# Reading a nanobody interface through its variants

The target is subunit F of ATP synthase from Bacillota.

Target sequence: MKSLIISRSMDILTWLRLAGVEGFFCRNSDELKRNFKNCKDDETLGIIILTESDFKEIEEDVIKVKLSKKLPLVVTIPDKGGLKDKDFILKYVKESVGVKIS

Starting nanobody, numbered sequentially along the chain: QLQLVESGGGLVQPGGSLRLSCEASGFTVSNRYNGWYRQAPGKQRELVAFILKSGSTDYADSVKGRFTISRDNAKNTVYLQMNSLRPEDTAIYYCATYPPPGPLQARLEEYWGKGTPVTVSS

Predicted structure:
Amino acid sequence: MKSLIISRSMDILTWLRLAGVEGFFCRNSDELKRNFKNCKDDETLGIIILTESDFKEIEEDVIKVKLSKKLPLVVTIPDKGGLKDKDFILKYVKESVGVKIS
Amino acid sequence: QLQLVESGGGLVQPGGSLRLSCEASGFTVSNRYNGWYRQAPGKQRELVAFILKSGSTDYADSVKGRFTISRDNAKNTVYLQMNSLRPEDTAIYYCATYPPPGPLQARLEEYWGKGTPVTVSS
Repeated sequence: MKSLIISRSMDILTWLRLAGVEGFFCRNSDELKRNFKNCKDDETLGIIILTESDFKEIEEDVIKVKLSKKLPLVVTIPDKGGLKDKDFILKYVKESVGVKIS
Repeated sequence: QLQLVESGGGLVQPGGSLRLSCEASGFTVSNRYNGWYRQAPGKQRELVAFILKSGSTDYADSVKGRFTISRDNAKNTVYLQMNSLRPEDTAIYYCATYPPPGPLQARLEEYWGKGTPVTVSS
């Protein structure tokens, strides 16, 4: 199973790509919502990663997925690249959901 | 202290109606995701209906068109209007609330009431 970040933030996408996480850039809120709706039904995905800002923008769609208790899991990360260690984010996500991120 | 108190359950004939109430304290229902679940004897608890912070609602296929979830923010109460009741609707009905998830939280934190029994029988 794969992990995917969907974000309006190119900065976050670039940062996570260096750590081996595939990403999908969204230009605006409409693209964010559309891409999330497509990805939530993708059986190859184990985890979708969103920033807190992106989560708030599509909160209702995300909560519906979380309530379904099906894969993929949806995990949010802080908005700011002020996270001290990108390996910490990846380790934390992997440990929290038991899915290897490659 | 978070509390959810269900009421309005009882015995009703097939085709009848009941209105369940879930009075919340310790939080504001409009700031949460709220739902109704039911558990019939010998079965797993199942989601019946939920209402999002926006007021958007959704239902299990088995109850669509018959049940309506709503809330009254002034009374801090969530309702389940159950119409056209059938014997298979017999269950204990639970009110649930979910705080917004935090960062790195994959699963929603669930809080439950004690339940109110509903029996649909002639």

All structures and outcomes here come from computer prediction, and none was measured in a laboratory.

## 1. Leu104Ile

Leu104, in the binder's CDR3 loop, forms a backbone hydrogen bond with target Thr76 and rests against target Tyr92. Can its isomer, isoleucine, do the same job?

Predicted affinity decreases, so the starting design remains the incumbent. The variant has no reliable placement on the target. Isoleucine branches closer to the backbone, which may fit poorly where the two main chains meet.

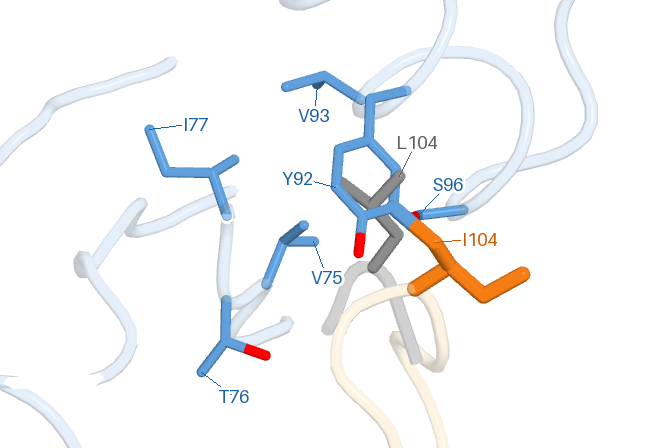
Leu104Ile is shown with the old side chain gray, the new one orange and target residues, including Thr76 and Tyr92, blue. Only one of the repeated predictions is pictured each time, with dashes for its possible hydrogen bonds; the description keeps to bonds found in a majority of the models.

## 2. Ala106Trp

The binder's Ala106 touches target Leu73, and its backbone hydrogen-bonds to target Lys66. What does a tryptophan do here?

The calculation disfavors it and cannot position it with confidence. Tryptophan offers more hydrophobic surface, but there is probably too little room for it.

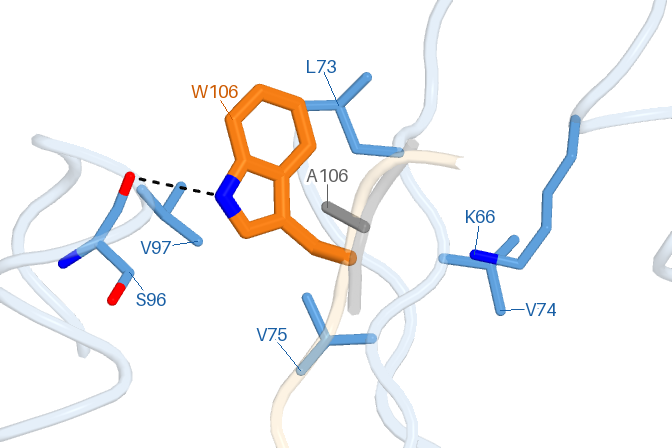
Ala106Trp is shown beside target Lys66, Leu73 and Val74.

## 3. Lys53Ile

Lys53, in the binder's CDR2, only grazes target Glu59. What follows from trading its charge for isoleucine?

Predicted binding is improved, and Lys53Ile joins the incumbent. Ile53 makes no lasting contact, but binder Pro103 now meets target Pro78, and binder Arg107 meets target Leu73. Any benefit seems indirect, since contacts at position 53 do not explain it.

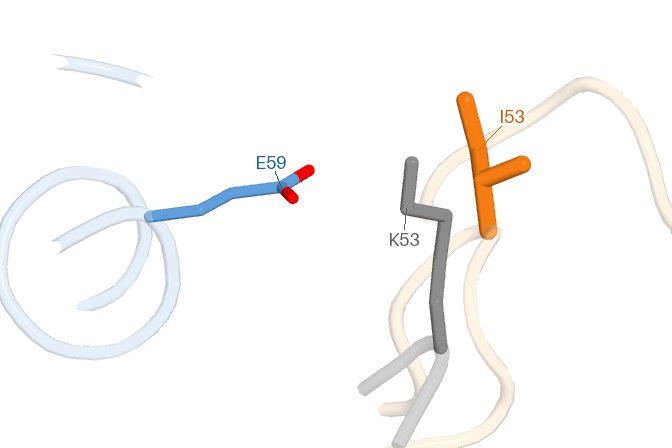
Lys53Ile is shown near target Glu59.

## 4. Tyr33Glu and Pro103His

In the binder's CDR1, Tyr33 hydrogen-bonds to target Glu59 and lies against target Ile63, while CDR3's Pro103 touches target Pro78. How do glutamate at 33 and histidine at 103 fare together?

The pair comes out behind in the prediction. The binder sits differently, with Glu33 forming a salt bridge to target Lys66 and a hydrogen bond to target Thr76, while His103 has no steady partner. Repulsion from target Glu59 may contribute, though the two changes cannot be separated.

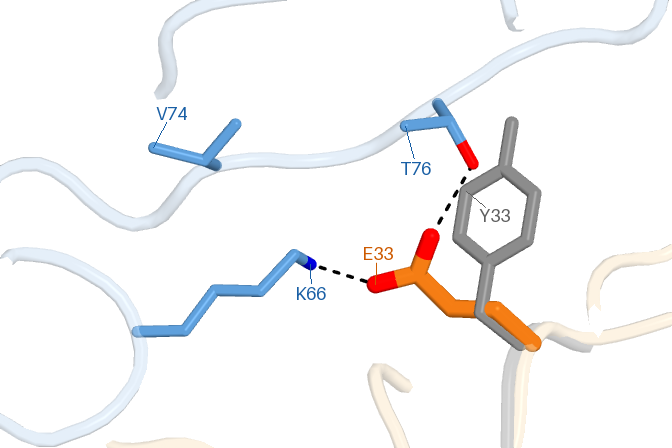
Tyr33Glu is shown with target Lys66, Val74 and Thr76, the old binder overlaid on the new pose.

## 5. Arg107Met

Binder Arg107 leans on target Leu73. Does uncharged methionine suit that hydrophobic neighbor?

Predicted affinity decreases sharply, and no dependable pose emerges. Arginine's charged tip may matter in a way that its contact with leucine does not reveal.

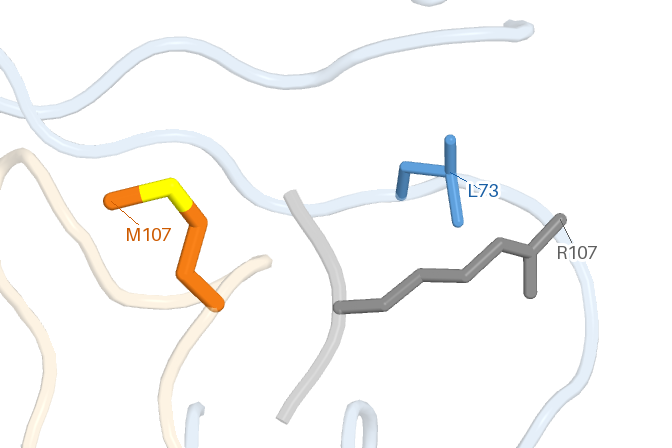
Arg107Met is overlaid on the incumbent's pose beside target Leu73.

## 6. Glu110Tyr

The binder's Glu110 forms a salt bridge with target Lys69. What if tyrosine takes its place?

Predicted binding is reduced, and the variant's placement is uncertain. The likely cost is the loss of a negative charge facing the lysine.

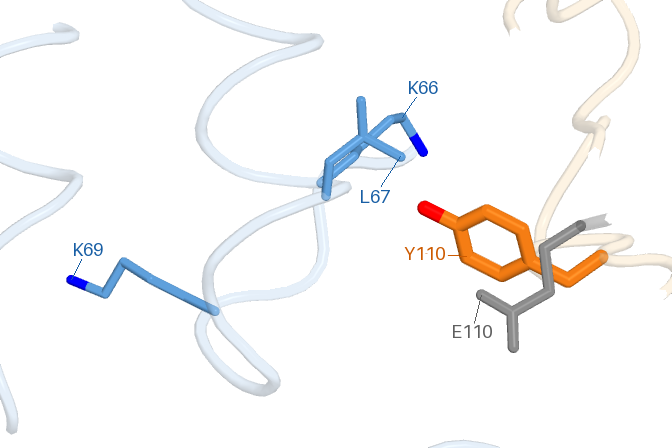
Glu110Tyr is shown with target Lys66, Leu67 and Lys69.

## 7. Asp58Gly and Arg107Lys

Binder Asp58 makes a salt bridge to target Lys64, and binder Arg107 contacts target Leu73. What happens with glycine at 58 and lysine at 107?

Predicted binding is essentially unchanged, and neither change is kept. Gly58 loses the bridge, Lys107 still reaches target Leu73, and binder Tyr98 picks up target Lys69. Unless opposing effects cancel, the bridge looks dispensable, and position 107 seems to accept another positive residue.

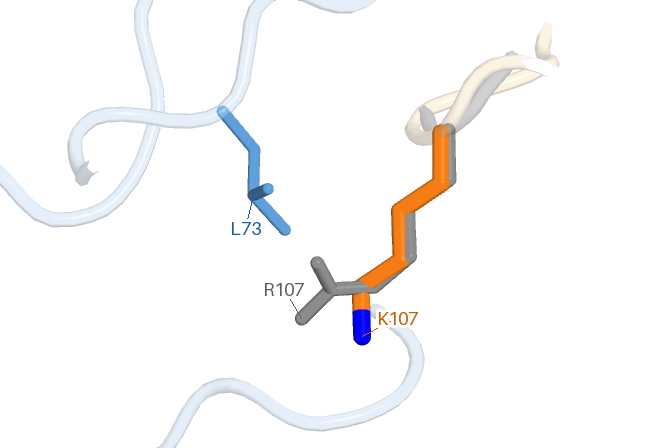
Arg107Lys is shown against target Leu73.

## 8. Asp58Ile

Suppose binder Asp58, still paired with target Lys64, becomes isoleucine instead. Which way does the prediction go?

This variant is favored by the calculation and becomes the incumbent. Ile58 lies against target Glu60 and Lys64, whose carbon stems may offer it useful nonpolar surface.

Other binder contacts shift too. Phe50 moves from target Lys64 to Ile63, and the Gln105 backbone bonds to target Lys66, while Leu52 leaves target Ile63 and Arg107 leaves target Leu73.

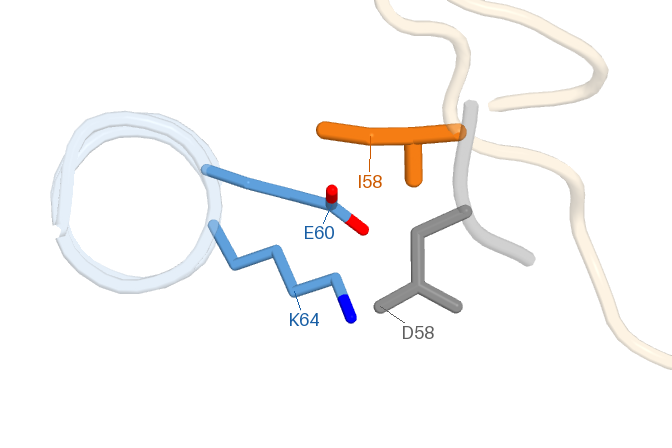
Asp58Ile is shown with target Glu60 and Lys64.

## 9. Phe50Lys

The binder's Phe50 now covers Ile63 and Leu67 on a target helix that also carries glutamates. Is lysine a match for this surface?

It falls far behind in the prediction, with no trustworthy pose. The change probably strips an aromatic cover from two hydrophobic residues and puts a charge where water is scarce.

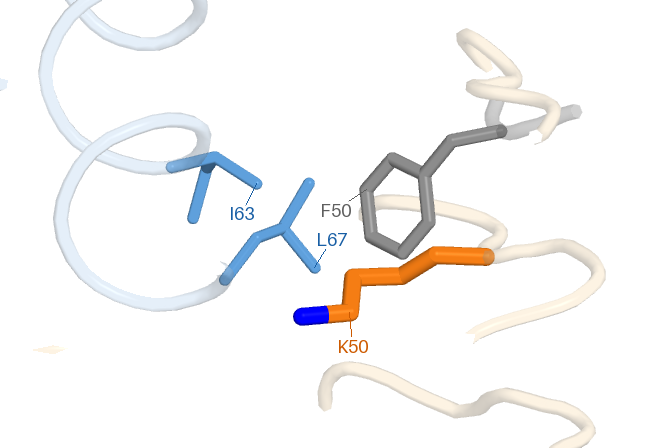
Phe50Lys is shown facing target Ile63 and Leu67.

## 10. Tyr33Pro and Ser54Ala

Binder Tyr33 engages target Glu59 and Ile63, whereas binder Ser54 has no steady partner. What comes of proline at 33 with alanine at 54?

The calculation strongly disfavors the pair and finds no convincing placement. Proline is the likelier cause, as it removes the ring and hydroxyl and constrains the backbone, but this variant does not isolate it.

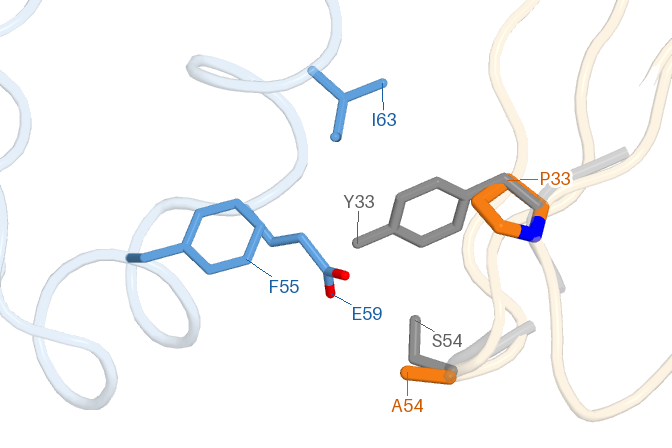
Tyr33Pro and Ser54Ala are overlaid on the incumbent's pose near target Phe55, Glu59 and Ile63.

## 11. Ser54Arg

What if only the binder's unengaged Ser54 changes, this time to a long, positive arginine?

The prediction stays about level, so serine remains. Arg54 forms a salt bridge with target Glu59 and a hydrogen bond to the backbone of target Lys56. These may only repay the cost of ordering a flexible side chain and shedding its water.

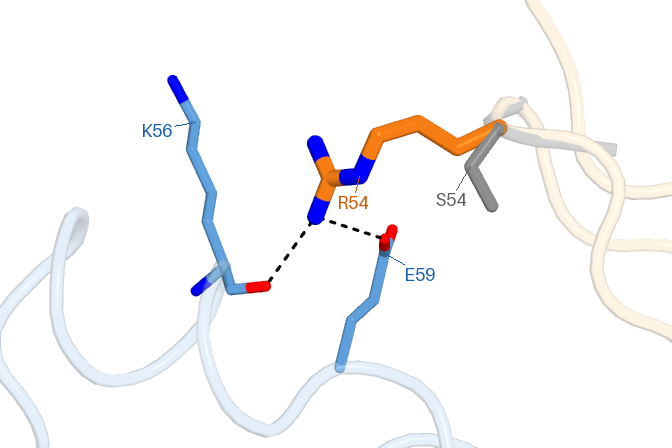
Ser54Arg is shown with target Lys56 and Glu59.

## 12. Ser54Lys

Does lysine behave any differently in place of the binder's free Ser54?

Predicted affinity holds roughly steady, and the incumbent stands. Lys54 merely brushes target Lys56 and Glu59, so it probably stays mostly in solvent.

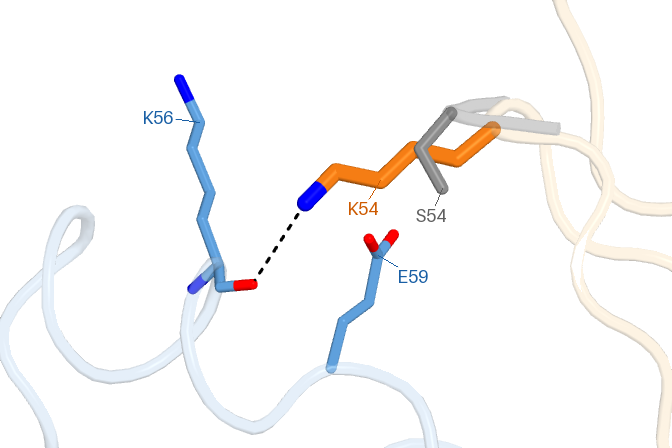
Ser54Lys is shown near target Lys56 and Glu59.

## 13. Leu104Ile

Binder Leu104 still contacts target Thr76 and Tyr92. How does isoleucine fare here now that the binder carries Ile53 and Ile58?

Predicted binding is again reduced. This time there is a pose to inspect, in which Ile104 keeps the backbone bond and the aromatic contact and adds target Ser96. The contacts do not explain the loss, though leucine's shape may simply fit better.

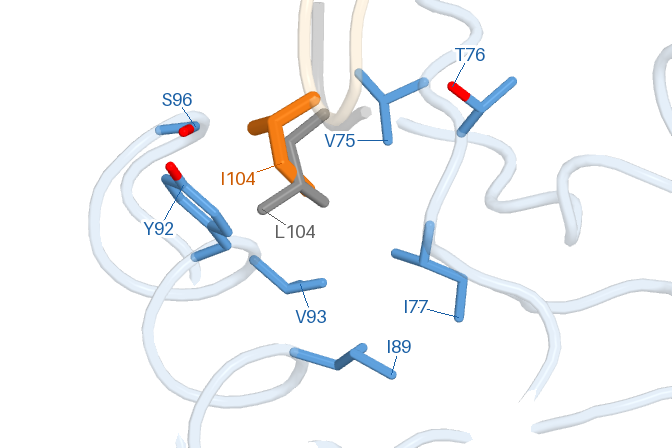
Leu104Ile is shown among target Thr76, Tyr92 and Ser96.

## 14. Leu108Tyr

The binder's Leu108 nestles against target Lys66 and Leu67. What does the larger ring of tyrosine bring?

It brings a large decrease in predicted affinity. No reliable pose remains, which suggests that the site is too snug for a long, rigid side chain with a polar tip.

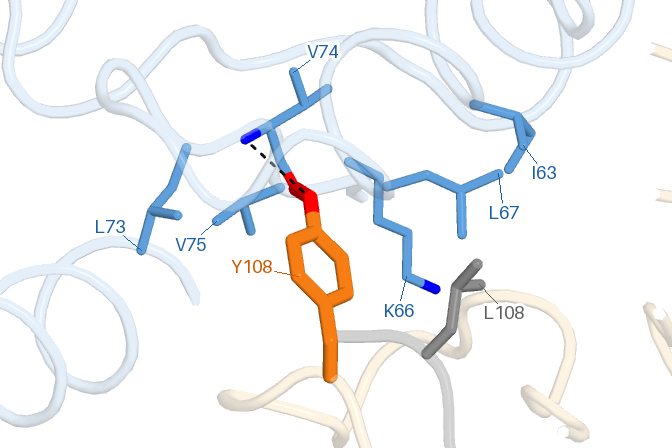
Leu108Tyr is shown with target Ile63, Lys66, Leu67 and Leu73.

## 15. Leu104Asn and Glu110Tyr

Binder Leu104 meets target Thr76 and Tyr92, and binder Glu110 pairs with target Lys69. How does asparagine at 104 combine with tyrosine at 110?

Predicted binding is greatly reduced, and the complex is poorly defined. Losing both hydrophobic packing and a salt bridge is a plausible cause. Glu110Tyr was disfavored alone in an earlier incumbent, but each change's share here is unknown.

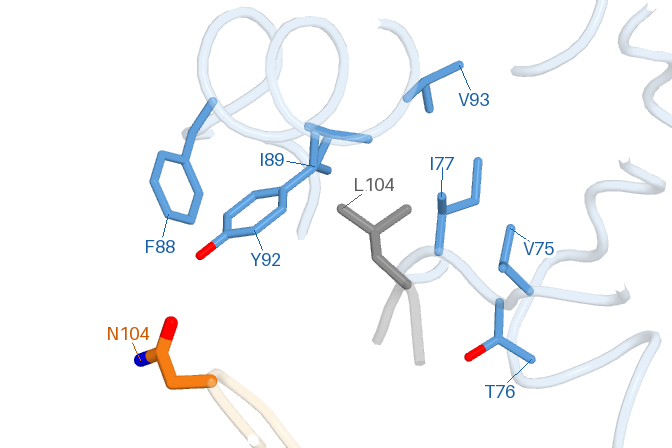
Leu104Asn is overlaid on the incumbent's pose near target Thr76, Ile77 and Tyr92.

## 16. Leu52Tyr and Tyr98Met

Binder Leu52 rests on target Glu59 and Glu60, while binder Tyr98 scarcely reaches target Leu67. What results from tyrosine at 52 and methionine at 98?

The pair comes out ahead in the prediction, and both changes enter the incumbent. Tyr52 hydrogen-bonds to the backbone of target Glu60 and lies against that residue and target Ile63. Met98 settles on target Leu67.

Binder Ser54 and Ser56 gain hydrogen bonds to target Glu60, and binder Pro101 reaches target Ile63, while binder Ile58 loses its packing. A closer fit along the helix may explain the gain, but neither change can be credited alone.

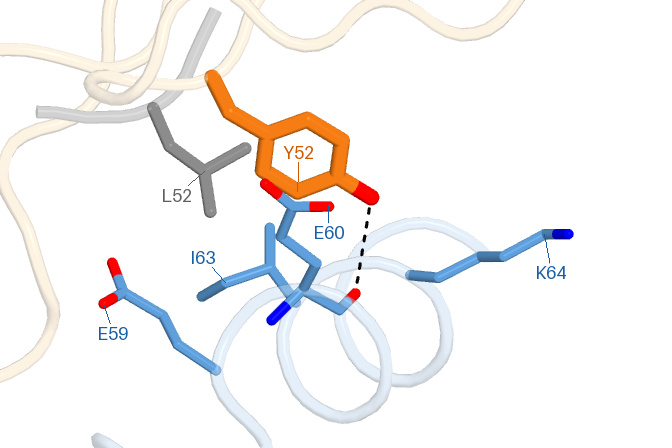
Leu52Tyr is shown with target Glu59, Glu60, Ile63 and Lys64.

## 17. Ser54Arg

With binder Ser54 now hydrogen-bonded to target Glu60, does arginine get a different answer?

Predicted binding is about the same, and serine is retained. Arg54 hardly touches the glutamate, so the serine's hydrogen bond probably contributes little.

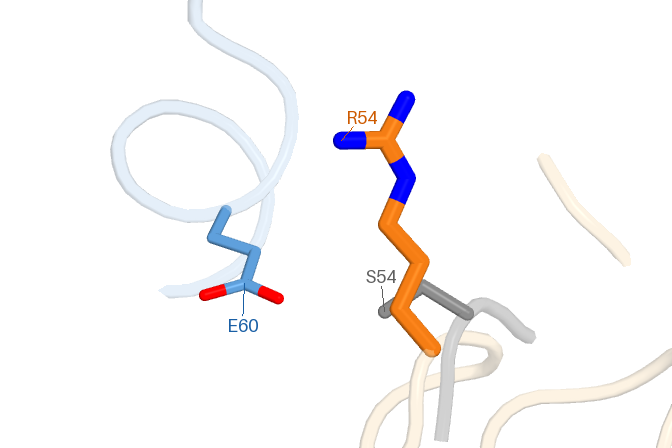
Ser54Arg is shown beside target Glu60.

## What this target wants from a binder

The best design carries Leu52Tyr, Lys53Ile, Asp58Ile and Tyr98Met. It comes out far ahead of the start in the prediction, with an interface modelled at moderate confidence.

Final sequence: QLQLVESGGGLVQPGGSLRLSCEASGFTVSNRYNGWYRQAPGKQRELVAFIYISGSTIYADSVKGRFTISRDNAKNTVYLQMNSLRPEDTAIYYCATMPPPGPLQARLEEYWGKGTPVTVSS

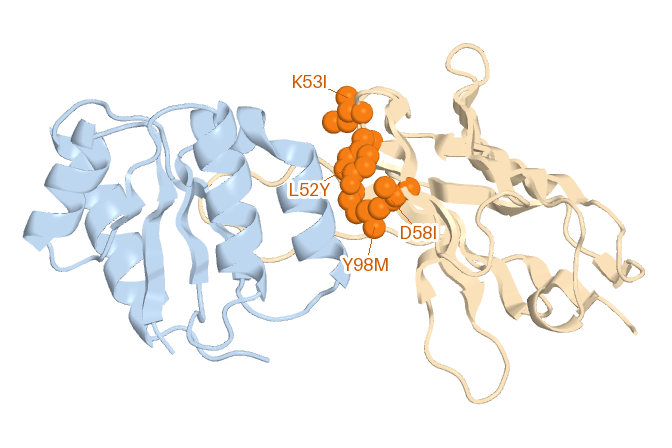
The final complex is shown with the target pale blue, the binder pale orange and the side chains that differ from the start as orange spheres.

Along the target helix bearing Glu59, Glu60, Ile63 and Leu67, the predictions favor hydrophobic cover with hydrogen bonds alongside. The binder supplies this through aromatic residues at 33 and 50, and through Tyr52 and Met98 taken together. Isoleucine is favored over the starting charged residues at binder positions 53 and 58, although neither holds a steady contact in the final model.

In CDR3, whose backbone bonds to target Thr76 and Lys66, the predictions favor keeping leucine at 104 and 108, a small residue at 106, a positive one at 107, and glutamate at 110 opposite target Lys69.

They disfavor bulky rings at binder positions 106, 108 and 110, branching near the backbone at 104, lysine at 50 and methionine at 107. A positive charge at 54 brings no predicted gain, even when it forms a salt bridge.